Shaping a minibinder against a bacterial capsular biosynthesis protein

The surface our binder covers runs along a helix of a bacterial capsular biosynthesis protein and onto a neighboring strand. It is hydrophobic in the middle, with charged and polar side chains around the rim.

Here is the target: MQQQNSPKKTLVIDLDNTITIDDARPYSEKLPNTAVIEKMRLYKEKGYNIVIYTARRMRTFNNDEASIVANIADVTLQWLRKHNVPFDGLKFGKPYAENAFYVDDRCIRPNEFLELSEAAIFNLFDANSEDLCKMP

And here is the starting binder, 91 residues long: QSEEEEIRAALAEALSQAYSELIEKKGSASVISIDEIFDAMKEYMKREAKKYAKEGKGKEAAERLFKALVIFFPDKKKELEEFLKEILSSQ

Backbone model:
């Protein structure tokens, strides 16, 4: 198989309610979203670097990453390993606020991640940037 | 407390300490890689074995942490076996 010469690509993906199922279970017992995990494996096979970026315990510890890490890093890492989640890096400290949402030109929803091809995703990003100034 | 419970508790502590030490070294908001965690956990294992050797329990501590690390890194078992031998030979 020929070696890829293009720059390494990165998938940055949320943990809770994306890789896990939205439920009331404790973090150690969250159910895995197996469809999302399988799609992550496909991206790993394509050569992606996968970084999980999570807001876990940000509200609880008032954005204190040292306290968050001391409290939940082991539980989070063991859960990821238990469910064979492919990842290359983990980052805590994703900004969180009640009644907030994210706006980003390089962002998609979990259902879009499942439904769209890699090419279709990048076409969304390109189309967004090309013609926004020309809209009435 | 069963041996399995002791190994699981050791794993939880090793993961927490390794991750905290990496954040302290690299700074908050750092991305922590799986390879960095593995290296930090090996260093933790070495330190704990040395610490408990002062009480004649270095071998026991090293073997418990070996079992704990293999739970999290089963694909690294051969490397961990060699590392354990290094630790025990230095006691």
């Amino acid at each position: 198989m020929q070696q890829q010469n293009s720059p390494k690509k990165t998938l940055v993906i949320d943990l809770d309610n994306t890789i896990t199922i939205d439920d009331a279970r404790p973090y150690s017992e969250k159910l895995p979203n197996t469809a999302v995990i399988e799609k992550m494996r496909l991206y790993k096979e394509k050569g992606y670097n996968i970084v999980i970026y999570t807001a876990r315990r940000m509200r609880t510890f008032n954005n204190d990453e040292a306290s968050i890490v001391a409290n939940i890093a082991d539980v989070t890492l063991q859960w990821l390993r238990k469910h064979n989640v492919p990842f290359d890096g983990l980052k805590f400290g994703k900004p969180y606020a009640e009644n907030a949402f994210y706006v980003d030109d390089r962002c998609i929803r979990p259902n879009e991640f499942l439904e769209l091809s890699e090419a279709a995703i990048f076409n969304l990003f390109d189309a967004n940037s090309e013609d926004l100034c020309k809209m009435p | 407390q069963s041996e399995e419970e002791e190994i699981r508790a050791a794993l939880a502590e090793a993961l927490s300490q390794a991750y905290s030490e990496l954040i302290e070294k690299k700074g908050s908001a750092s991305v922590i890689s799986i390879d960095e965690i593995f290296d930090a956990m090996k260093e933790y294992m070495k330190r704990e074995a040395k610490k408990y050797a002062k009480e004649g329990k270095g071998k026991e501590a090293a073997e418990r942490l070996f079992k704990a690390l293999v739970i999290f890194f089963p694909d690294k078992k051969k490397e961990l076996e060699e590392f354990l031998k290094e630790i025990l030979s230095s006691q």

Every structure and outcome here is a computed prediction, and nothing has been measured.

The binder's first helix lays Leu11, Leu15 and Tyr19 along the target helix, a loop pairs with the target strand at Leu90, and binder Phe72 reaches target Arg81. Each variant is built on the running best. Replaced residues are always the binder's, and their contact partners are the target's.

We begin with F72L and P74L. Phe72 lies against Leu77, Gln78 and Arg81, while Pro74 grazes Arg81. Given these replacements, the variant is expected to fall far short of the starting design in binding. No reliable pose emerges. Losing the ring or the proline's rigidity could be responsible.

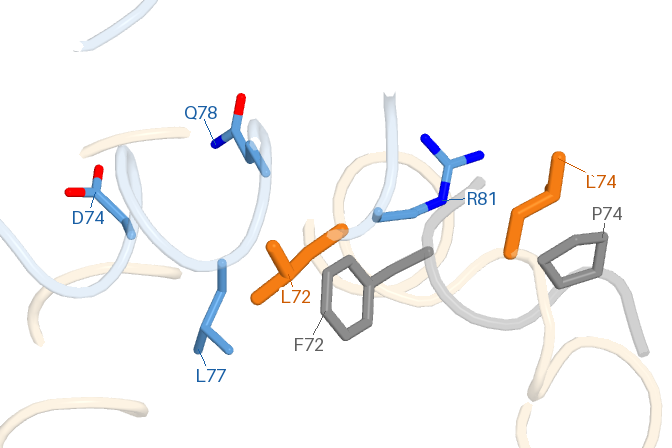
F72L and P74L near target Leu77, Gln78 and Arg81, with old side chains gray, new ones orange and target residues blue. In every panel, a dashed line is a polar contact in that particular model; the text counts only contacts that most of the models share.

Next come E21D, A29G and I71S. Only Ala29 has steady contacts, hydrogen bonding through its backbone to Glu65 and Lys91. The prediction for this trio: binding up against the running best. Gly29 keeps those bonds, binder Ile23 and Ser28 now reach Glu65, and Leu15 reaches Leu77. Perhaps the loop settles more comfortably, though no single replacement can be credited. All three carry forward.

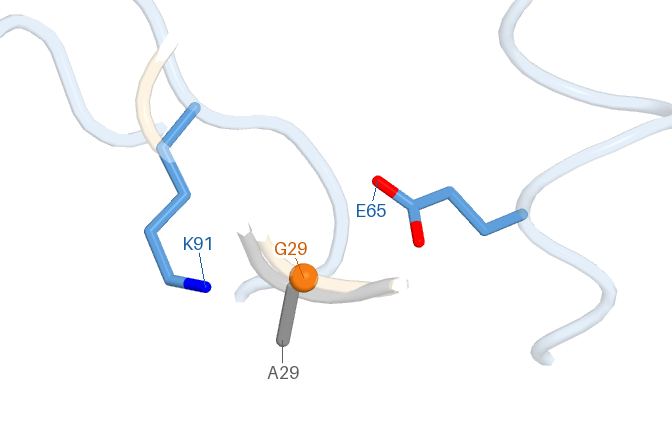
A29G beside target Glu65 and Lys91.

Now take L15H and D75P. Leu15 rests on Asp74, Leu77 and Gln78, and Asp75 forms a salt bridge with Arg81. With these, the binder is expected to bind much less tightly. His15 hydrogen bonds to Asp74, but the salt bridge goes and binder Tyr19 loses Leu77. A polar ring may sit poorly beside that leucine.

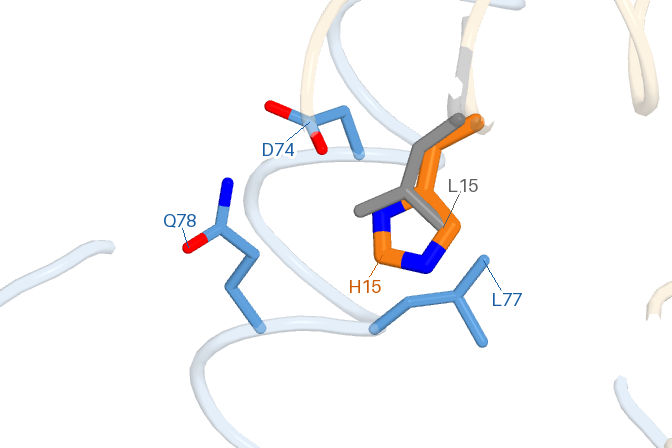
L15H with target Asp74, Leu77 and Gln78.

Consider A12N, Y19K, S28P and F72S. Ala12 touches Asp74, Ser28 bonds to Glu65, Phe72 meets Arg81, and Tyr19 covers Val69, Ala73, Leu77, Leu90 and Phe92. Given these changes, the variant is expected to trail the running best badly. The model cannot place it confidently. Putting lysine's charge in the hydrophobic center is one plausible cause.

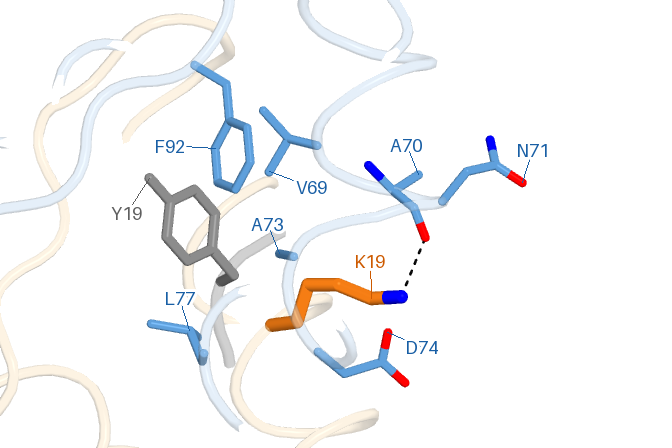
Y19K among target Val69, Ala73, Leu77 and Phe92.

Another variant combines L11I, S30L, V31L and F72L. Leu11 and Phe72 both touch Gln78, Ser30 skims the strand, and Val31 nestles against Val51, Gly89 and Lys91. The forecast: binding sharply down. No dependable pose is found. Three replacements merely exchange hydrophobic side chains, so shape may matter as well as greasiness.

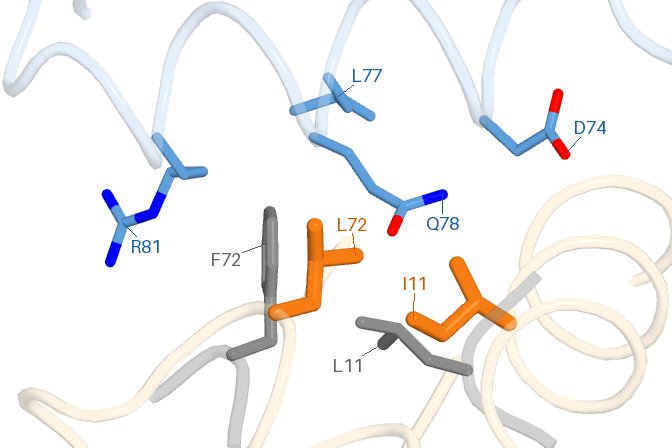
F72L and L11I around target Leu77, Gln78 and Arg81.

Then we have L11G and S33A, where Leu11 leans on Gln78 and Ser33 brushes Asp88 and Gly89. With this pair, the binder is expected to bind less tightly. Gly11 makes no steady contact, and binder Leu15 and Tyr19 lose some packing. Glycine likely leaves a gap and loosens the helix.

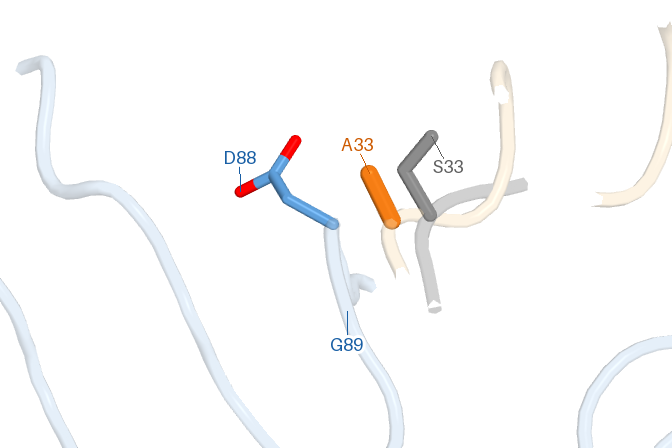
S33A next to target Asp88 and Gly89.

L11V and F72A shrink the two side chains that meet at Gln78. Given both, the variant is expected to bind far more weakly than the running best. Its placement is uncertain, possibly because this end of the interface loses too much packing at once.

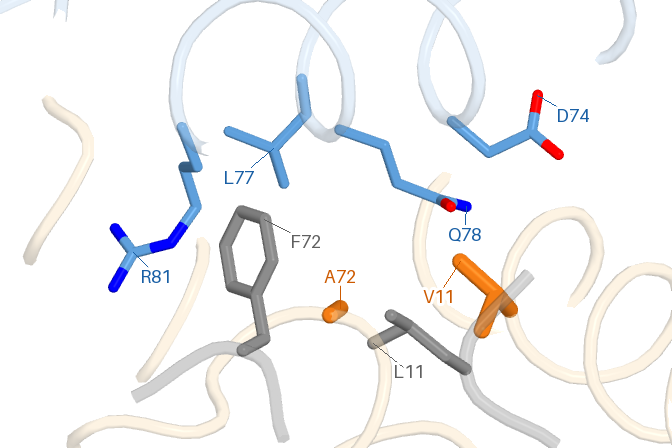
F72A and L11V by target Leu77, Gln78 and Arg81.

L11M, A12R, L15M and Y19H rework the binder face that covers Asp74, Gln78 and the hydrophobic center. The computed result: binding far down. There is no trustworthy pose to inspect. Histidine may be too polar for position 19, but the other changes cloud that reading.

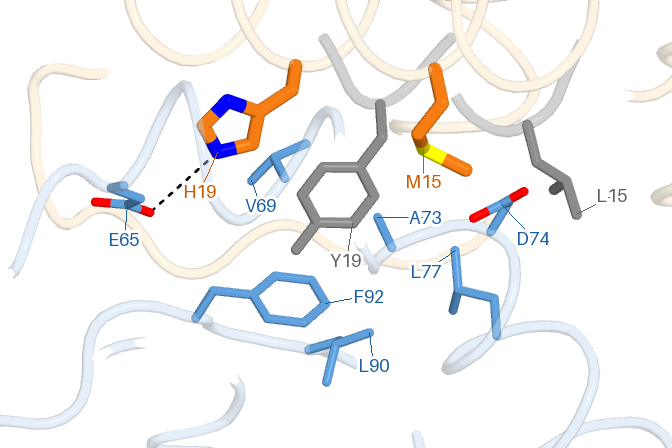
Y19H and L15M facing target Val69, Asp74, Leu77 and Phe92.

We turn to I23W, S30H, V31W and F73Q. Ile23 touches Glu65, Ser30 and Val31 lie along the strand, and Phe73 rests on Arg81. With these, the binder is expected to bind much less tightly. It finds no convincing position, and tryptophan may overfill valine's space.

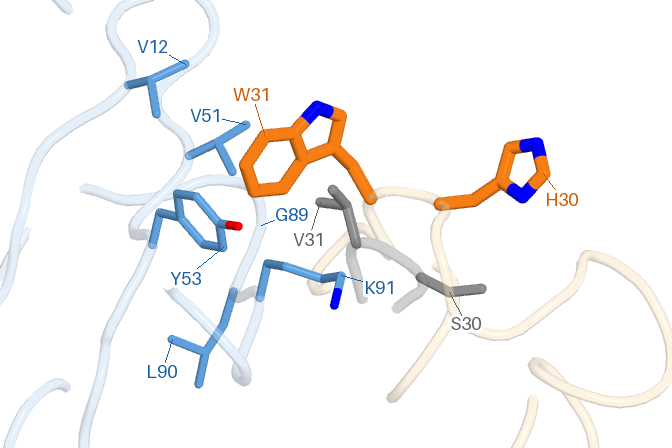
V31W and S30H near target Val51, Gly89, Leu90 and Lys91.

L11R and F73E put charges where leucine meets Gln78 and phenylalanine meets Arg81. Given this pair, the variant is expected to fall well below the running best. Both new residues do form salt bridges, Arg11 with Asp74 and Glu73 with Arg81, but binder Tyr19 loses Ala73 and Leu77. Exposed charge pairs apparently cannot repay the lost hydrophobic packing.

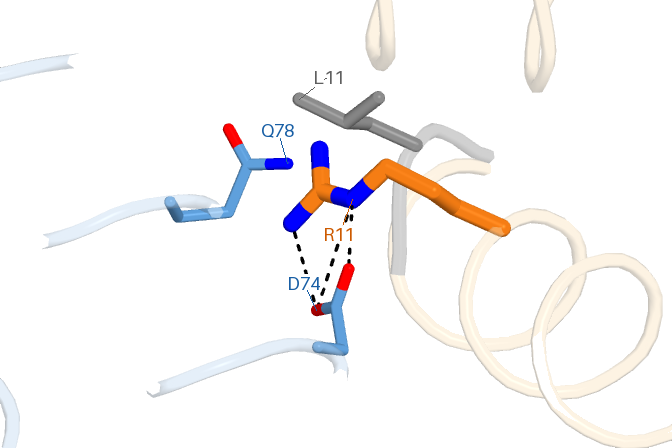
L11R with target Asp74 and Gln78.

L11Q, F72Q and F73L change the residues that rest on Gln78 and Arg81. The prediction: binding steeply down. No pose is modelled with confidence, so the contacts cannot tell us which replacement matters.

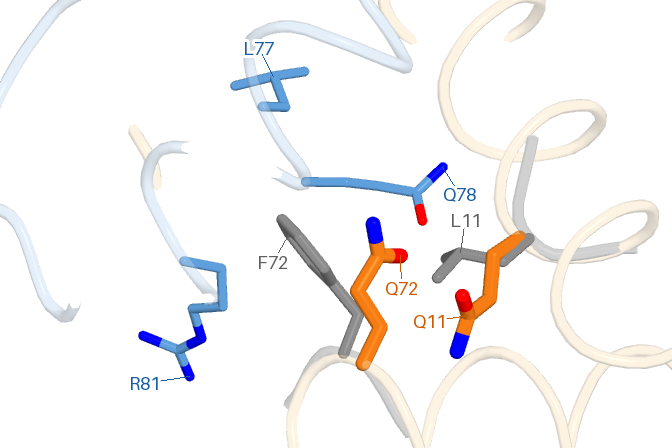
F72Q and L11Q, laid onto the earlier design's pose, by target Leu77, Gln78 and Arg81.

Now come R8Q, Y19F and I23E. Arg8 has no steady partner, Tyr19 fills the center and hydrogen bonds to the Leu90 backbone, and Ile23 touches Glu65. With these, the binder is expected to bind about as tightly. Gln8 gains a hydrogen bond to Gln78, Phe19 keeps most of the packing, and positions 23 and 29 lose Glu65. Gains and losses may cancel, and the running best stays.

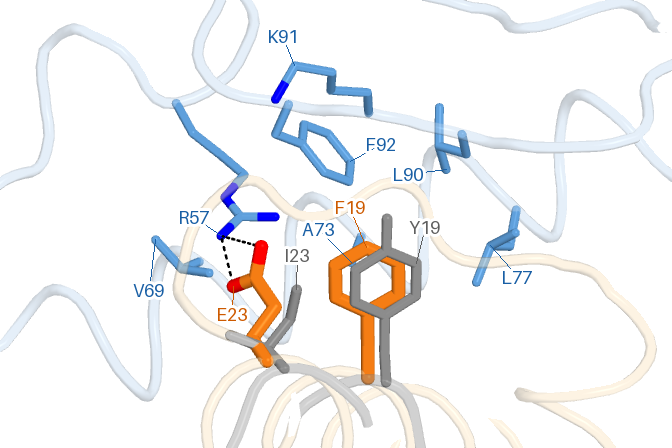
Y19F and I23E near target Val69, Ala73, Leu77, Leu90 and Phe92.

In S20D, S33D and D75L, the serines only graze Val69 and the Asp88 region, while Asp75 pairs with Arg81. Given these replacements, the variant is expected to fall short of the running best. The aspartates add no firm contact, and the salt bridge disappears. Extra negative charge near the target's Asp88 may also be unwelcome.

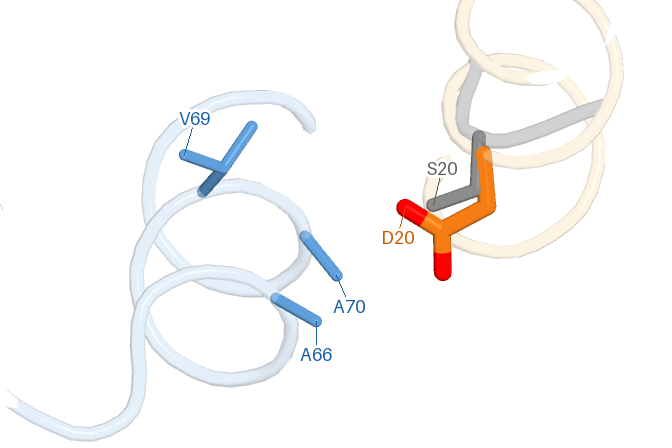
S20D beside target Ala66, Val69 and Ala70.

Take I23L and I32H. Ile23 rests on Glu65, and Ile32 pairs backbone to backbone with Leu90. The modelled outcome: binding far down. The pose becomes unreliable. Histidine could make the same backbone bond, so isoleucine's side chain may help hold the loop in shape.

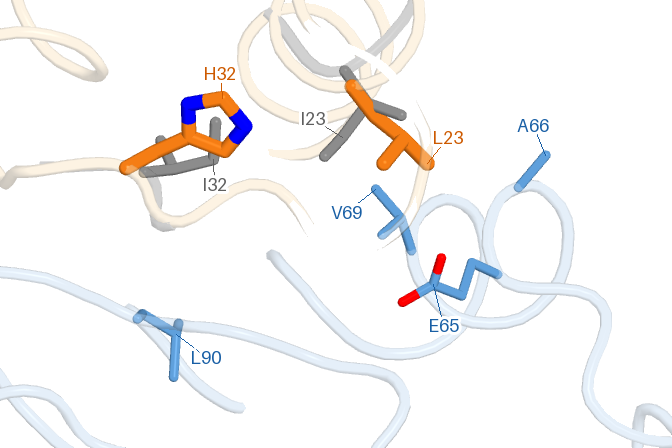
I23L and I32H near target Glu65, Val69 and Leu90.

I23T, S28G, V31F and S33D alter two contacts with Glu65, the fit against Val51, and a light touch on Asp88. With them, the binder is expected to bind far less tightly. Again no credible pose appears, consistent with limited room at position 31.

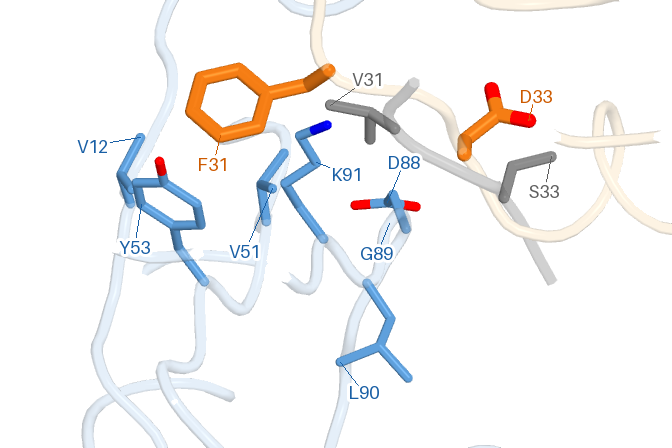
V31F and S33D along target Val51, Asp88, Gly89 and Lys91.

Next are A12S, Y19F, I34L and I37L. Ala12 touches Asp74, Tyr19 covers the center, Ile34 skims Phe87 and Asp88, and Ile37 meets Leu77. Given these, the variant is expected to surpass the running best in binding. Ser12 adds a hydrogen bond to Gln78, and Leu34 settles on Phe87 with a backbone bond to Asp88. Phe19 and Leu37 keep the old packing. Tyrosine's hydroxyl thus looks dispensable, as does binder Asp75's salt bridge, which lapses. All four carry forward, sharing the credit.

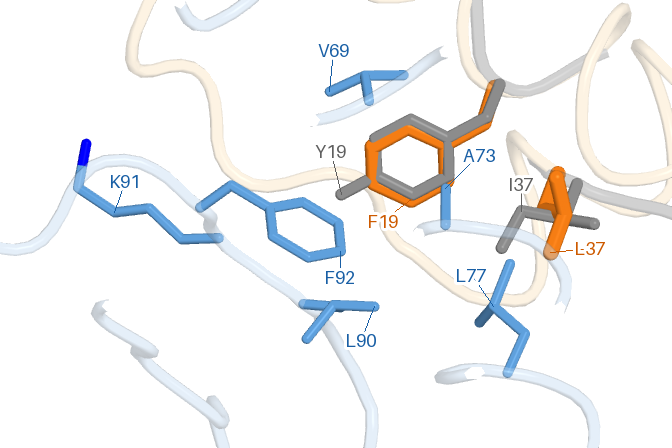
Y19F and I37L against target Val69, Leu77, Leu90 and Phe92.

On this new background come L34K and F72Q, replacing the leucine on Phe87 and the ring on Leu77 and Arg81. The prediction: binding about flat. Lys34 keeps the packing and backbone bond, while Gln72 still touches Arg81 and hydrogen bonds to the Leu77 backbone. So a ring at 72 appears optional here, despite the earlier losses involving it. The running best stays.

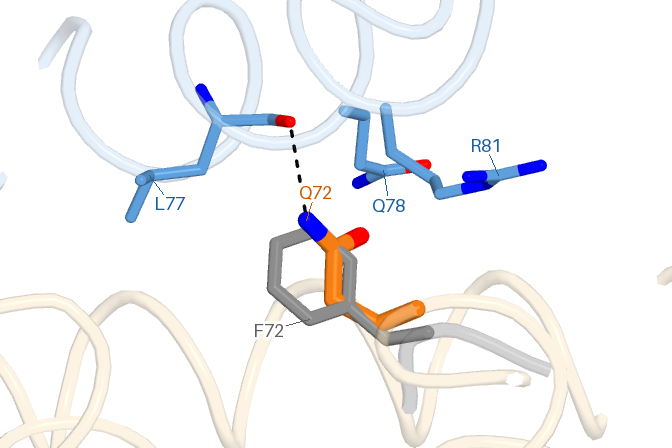
F72Q with target Leu77, Gln78 and Arg81.

I32G and L37K replace the residue paired with Leu90 and the leucine on Leu77. With these, the binder is expected to bind much less tightly. The model offers no secure placement. Glycine may slacken the strand pairing, and lysine brings charge to a hydrophobic contact.

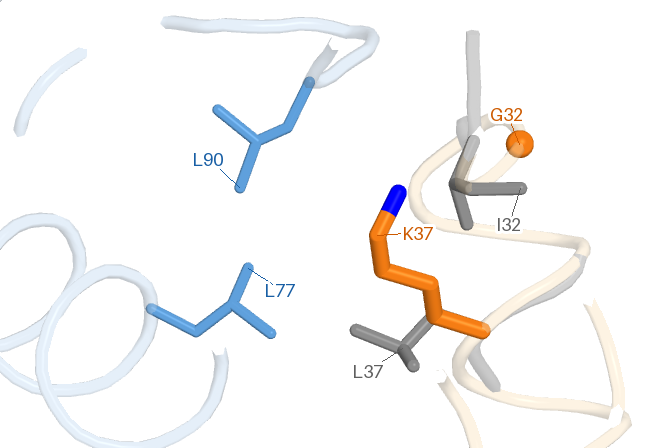
I32G and L37K, laid onto the earlier design's pose, near target Leu77 and Leu90.

Now consider R8Q and G29W. Arg8 still lacks a steady partner, and Gly29 bonds through its backbone to Glu65 and Lys91. Given this pair, the variant is expected to outdo the running best in binding. Gln8 hydrogen bonds to Gln78. Trp29 keeps the backbone bonds and spreads over Met58, Asn63, Glu65, Ile68, Phe92 and Gly93. That added surface is the likelier cause, though neither replacement is tested alone. Both are kept.

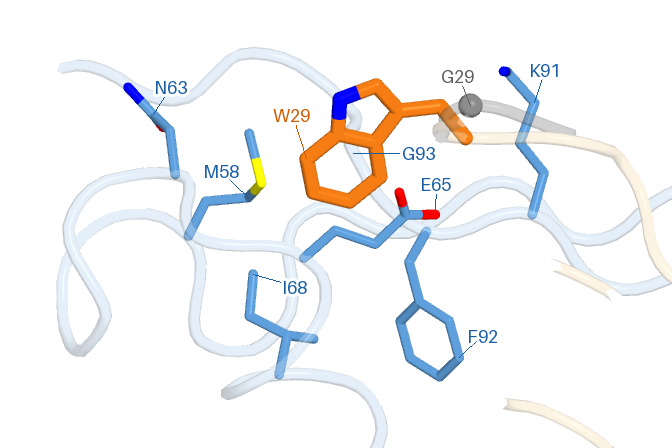
G29W among target Met58, Asn63, Glu65, Ile68, Phe92 and Gly93.

This is the best design overall, with a confidently modelled interface and far better predicted binding than the start: QSEEEEIQAALSEALSQAFSDLIEKKGSWSVISLDELFDAMKEYMKREAKKYAKEGKGKEAAERLFKALVSFFPDKKKELEEFLKEILSSQ

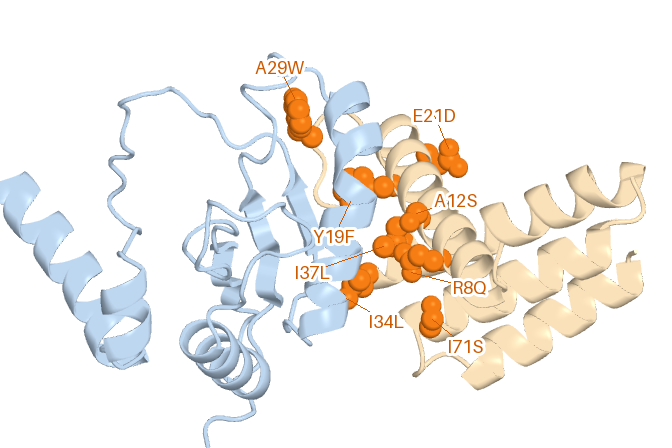
The final complex, target pale blue and binder pale orange, with side chains that differ from the start as orange spheres.

So what does this target want? The predictions favor a hydrophobic aromatic ring at binder position 19, over target Leu77, Leu90 and Phe92, supported by leucines at 11 and 15 and an aliphatic residue at 37. Along the strand they favor a compact valine at 31, isoleucine at 32 and backbone pairing through 32 and 34, with tryptophan at 29 reaching toward target Met58 and Ile68. At the rim, neutral hydrogen bonding residues at 8 and 12 suit target Gln78, and position 72 can meet target Arg81 with phenylalanine or, in one setting, glutamine. Since the replacements come in groups, these preferences remain inferences. The predictions argue against charge in the hydrophobic center, bulk at 31, and trading packing for exposed salt bridges.